Student: The target is a helix-turn-helix domain-containing protein from Sinorhizobium: MRRSQADKDVDATVGTNIRRFREISGISQKKLGDAIGVTFQQVQKYESGKDRISASKLVETARALGCDLNSLFAGIEIGDVTLAFPDHSTAALKLAANFDRIASSEQRAAIVLLVAALATPKNKPQLGIGPFRHWQFRDELSRSAA

The starting antibody Fv, numbered sequentially along each chain, is: VH: QVQLQESGPGLVKPSETLSLTCTVSGFDIDDVFIHWVRQAPGKGLEWLGVITELRSTYYNTPFTSRLTISVDTSKNQFSLKLSSVTAADTAVYYCARNADINNWHWGQGTLVTVSS VL: EIVLTQSPDFQSVTPKEKVTITCRASQSVYKYLHWYQQKPDQSPKLLIKHVSETVSGIPSRFSGSGSGTDFTLTINSLEAEDAATYYCQQTFYKPPTFGQGTKLEIK

All structures and binding effects here are computed predictions, not measurements.

What does VH E53D + VL Y30S do in the first trial?

Tutor: VH E53 forms a salt bridge with target R22 and contacts S28 and Q29; VL Y30 lies against target F85, P86 and D87. The modelled interaction gets stronger, and this becomes the baseline. In a shifted pose, D53 keeps those contacts while S30 makes no lasting ones. The shorter acid may fit better, but either change could be responsible.

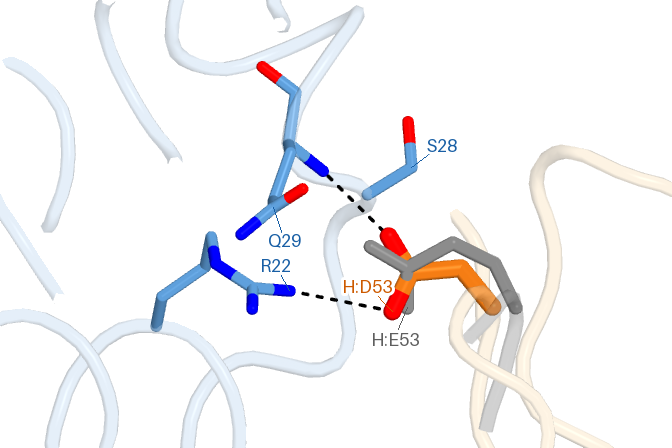
VH E53D by target R22, S28 and Q29, with the old side chain gray, the new orange and the target blue. Only one of the repeated predictions is pictured each time, with dashes for its possible hydrogen bonds; only those that persist from model to model count as bonds in the text.

Student: And VH T52Y?

Tutor: T52 grazes target E23. Predicted affinity is essentially unchanged, so the baseline stays. Tyrosine hydrogen-bonds to E23 while VH Y58 stops doing so, perhaps an even trade.

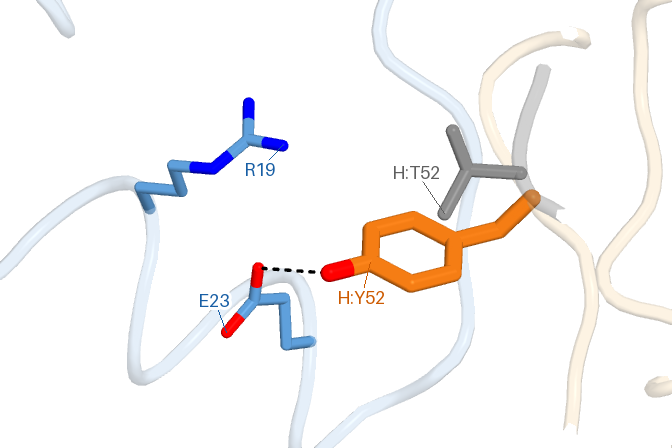
VH T52Y near target R19 and E23.

Student: What about VH Y59R + VL F92D?

Tutor: VH Y59 has no lasting contact; VL F92 rests against target F21 and hydrogen-bonds to R20's backbone. The variant is expected to be a much weaker binder and cannot be placed reliably. A charge replacing hydrophobic packing is a plausible cause, though Y59R may contribute.

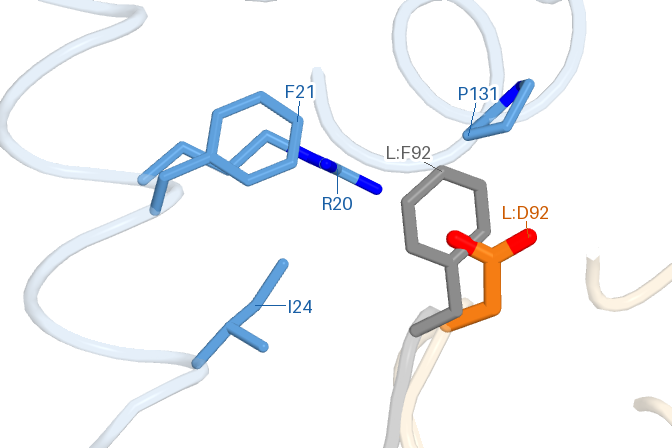
VL F92D overlaid near target R20, F21 and I24.

Student: How does VH I101W + VL T91I fare?

Tutor: VH I101 sits against target S25 and L65, and VL T91 brushes target I24. The pair is expected to enhance affinity and joins the baseline. W101 additionally reaches target I27 and A64, while I91 packs against I24. Either or both may improve hydrophobic coverage.

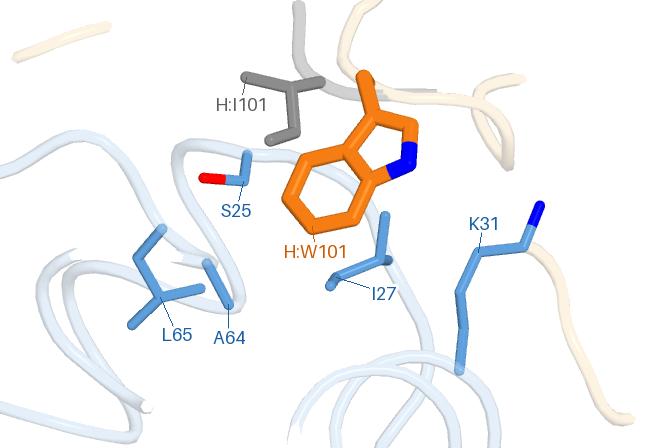
VH I101W among target S25, I27, A64 and L65.

Student: What happens with VH F33H + VH Y58H?

Tutor: F33 covers target E23, G26 and I27, and Y58 hydrogen-bonds to E23. The modelled interaction gets far weaker, with no dependable pose. Smaller, polar histidine may lack the packing surface of one residue or the reach of the other.

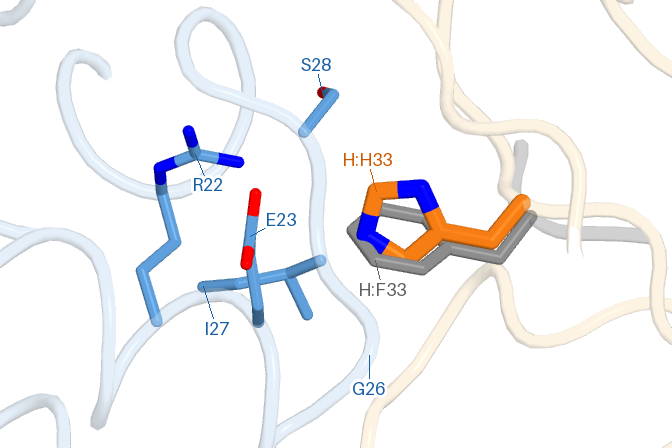
VH F33H overlaid near target E23, G26 and I27.

Student: And VH D53S + VH W101Y?

Tutor: D53 pairs with target R22; W101 spans target S25, I27, A64 and L65. These changes are expected to reduce affinity sharply. The new contacts are uncertain, but losing the charge, shrinking the ring or both could explain it.

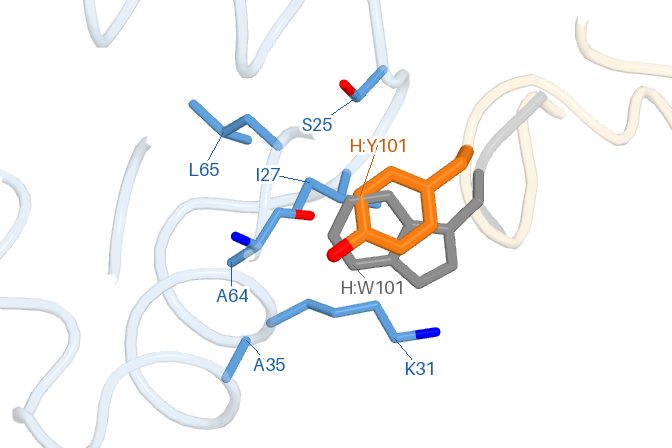
VH W101Y overlaid near target S25, I27, A64 and L65.

Student: What of VH A99L + VL S28E?

Tutor: The backbone of VH A99 hydrogen-bonds to target K31, while VL S28 has no stable partner in the baseline. This is expected to be a far weaker binder. Neither new residue holds a contact, the pose moves, and VL K94 loses its salt bridge to target E23. Leucine's bulk might disturb CDR-H3, though the glutamate cannot be excluded.

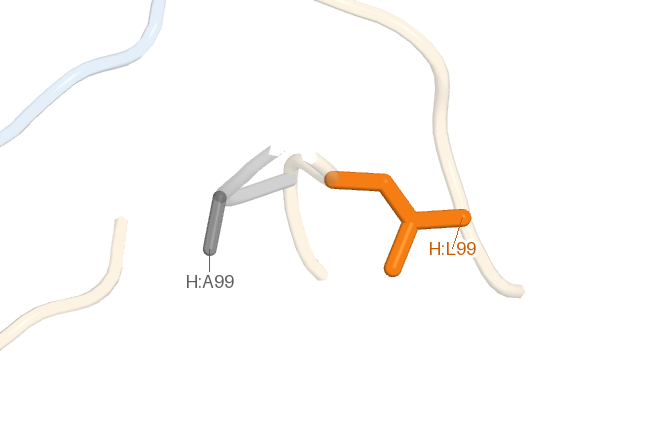
VH A99L, with no target residue close enough to show.

Student: Suppose the trial is VH L54Q + VL I91T?

Tutor: VH L54 leans on target Q29, and VL I91 on target I24. The modelled interaction gets much weaker. Q54 gains a hydrogen bond to Q29 and touches target R19, but T91 releases I24, and VH N102, VL K31 and VL Y32 also lose contacts as the pose shifts. Those losses probably outweigh the gains.

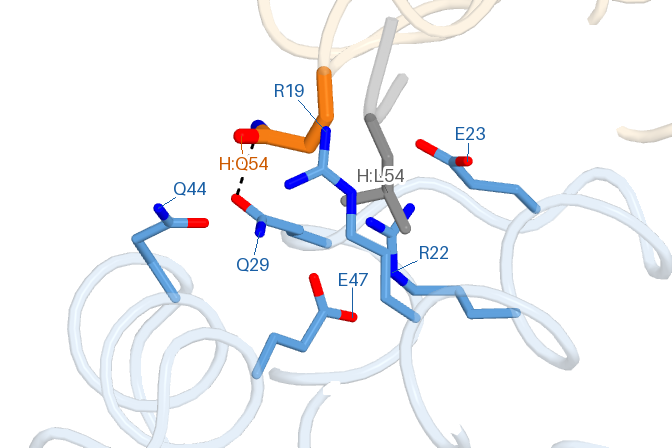
VH L54Q near target R19 and Q29.

Student: What does VH N98G do?

Tutor: N98 only skims target S25 and G26. Even so, the change is expected to reduce affinity greatly, and no reliable pose emerges. Direct contacts don't explain this; glycine may make CDR-H3 too flexible.

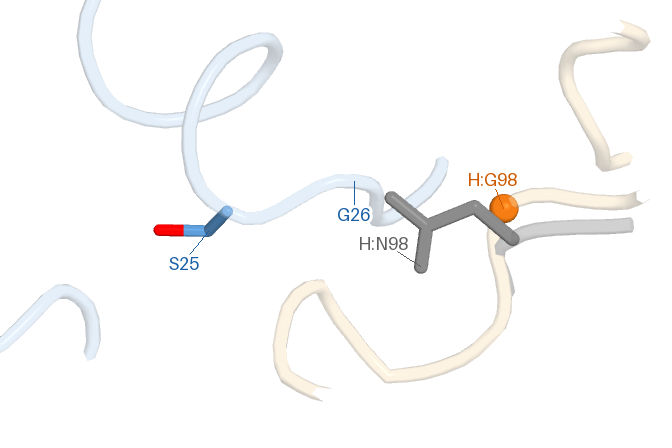
VH N98G overlaid near target S25 and G26.

Student: And VH D31Q + VL Y93D?

Tutor: VH D31 rests on target S28, and VL Y93 lightly touches target R20. The result is expected to be a much weaker binder. With the pose uncertain, neither change can be singled out, and these modest contacts offer little explanation.

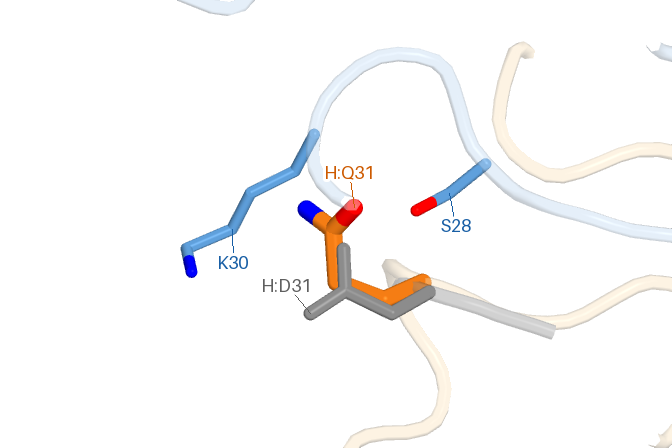
VH D31Q overlaid near target S28 and K30.

Student: How about VL Y32A?

Tutor: Y32 lies against target F21 and I24. The modelled interaction gets far weaker. Alanine holds neither contact, and VL K31 and F92 lose hydrogen bonds to the target, suggesting that the ring also steadies its neighbours.

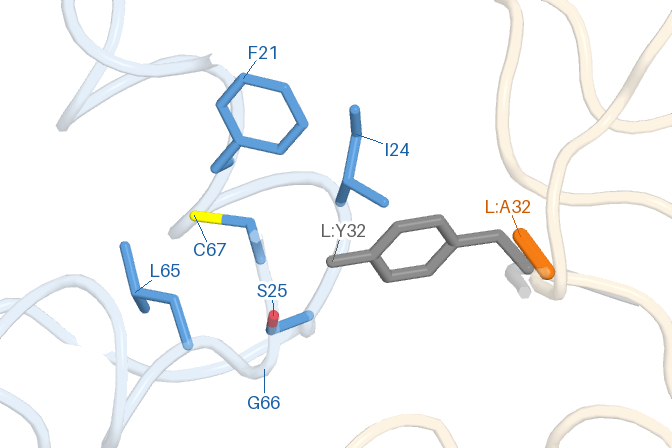
VL Y32A near target F21, I24 and G66.

Student: What follows from VH W101R?

Tutor: W101 covers target S25, I27, A64 and L65. Arginine is expected to enhance affinity, giving a new baseline. It packs against I27 and makes a backbone-to-backbone hydrogen bond with S25. Its flexible chain may let the loop settle better while retaining some nonpolar contact.

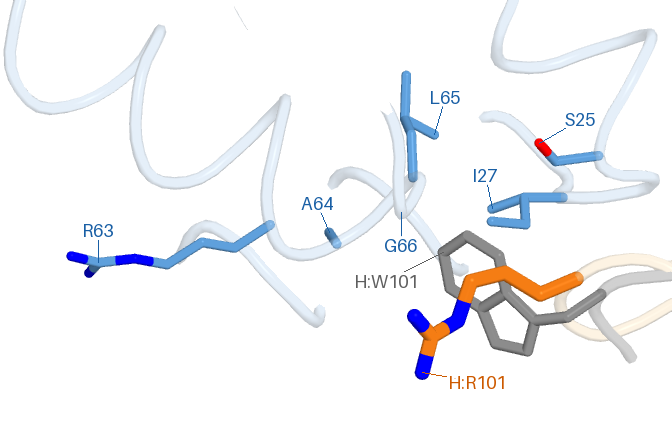
VH W101R among target S25, I27, A64 and L65.

Student: And VH D53T?

Tutor: D53 bridges to target R22, touches S28 and hydrogen-bonds to Q29's backbone. The variant is expected to be a far weaker binder, with no trustworthy pose. Loss of the salt bridge is the likely cause, consistent with glutamate being tolerated and the serine-containing variant faring poorly.

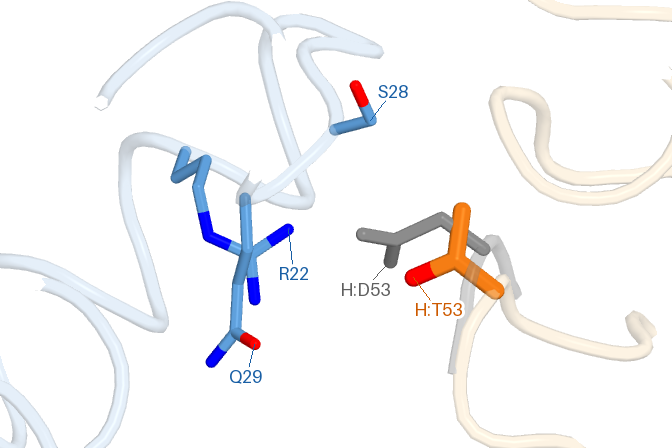
VH D53T overlaid near target R22, S28 and Q29.

Student: What about VH R101K + VL Y32A?

Tutor: VH R101 engages target S25 and I27; VL Y32 meets target F21 and I24. Together the changes are expected to reduce affinity steeply. Lysine preserves arginine's contacts, whereas alanine merely grazes I24 and VL K31 again loses target G66. Since Y32A alone carries a large penalty, it is the likelier cause.

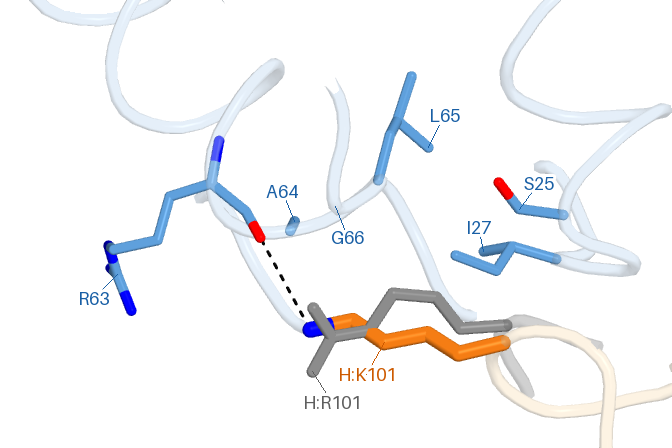
VH R101K near target S25 and I27.

Student: Which design ranks highest overall?

Tutor: The one carrying VH E53D + VH I101R + VL Y30S + VL T91I. Its interface is confidently modelled, and it is expected to be a much stronger binder than the start: VH: QVQLQESGPGLVKPSETLSLTCTVSGFDIDDVFIHWVRQAPGKGLEWLGVITDLRSTYYNTPFTSRLTISVDTSKNQFSLKLSSVTAADTAVYYCARNADRNNWHWGQGTLVTVSS VL: EIVLTQSPDFQSVTPKEKVTITCRASQSVSKYLHWYQQKPDQSPKLLIKHVSETVSGIPSRFSGSGSGTDFTLTINSLEAEDAATYYCQQIFYKPPTFGQGTKLEIK

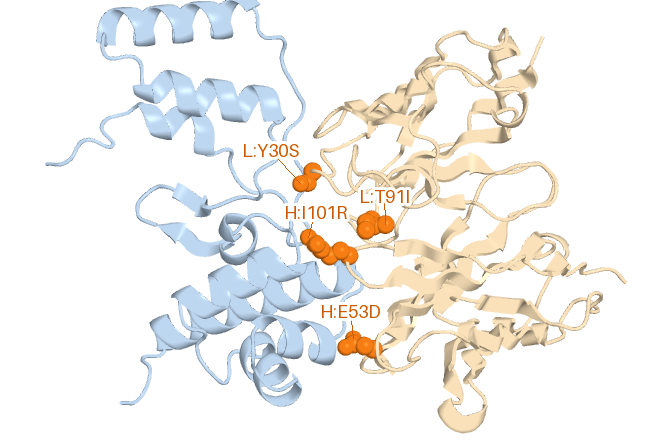
The final complex, with the target pale blue, the binder pale orange and side chains differing from the start as orange spheres.

Student: So what does this target want from a binder?

Tutor: The predictions favor an acid at VH 53 facing target R22, and hydrophobic cover for target F21 and I24 from aromatic VL Y32 and F92 alongside VL I91. They favor arginine over tryptophan at VH 101, where CDR-H3 hydrogen-bonds along the target backbone from I24 to G26 and VH D100 pairs with target K31. They also support keeping VH F33 and Y58 around target E23, although that evidence, like that for VL 91 and 92, comes from paired changes. They disfavor a small neutral residue at VH 53, glycine at VH 98 and removing the ring at VL 32.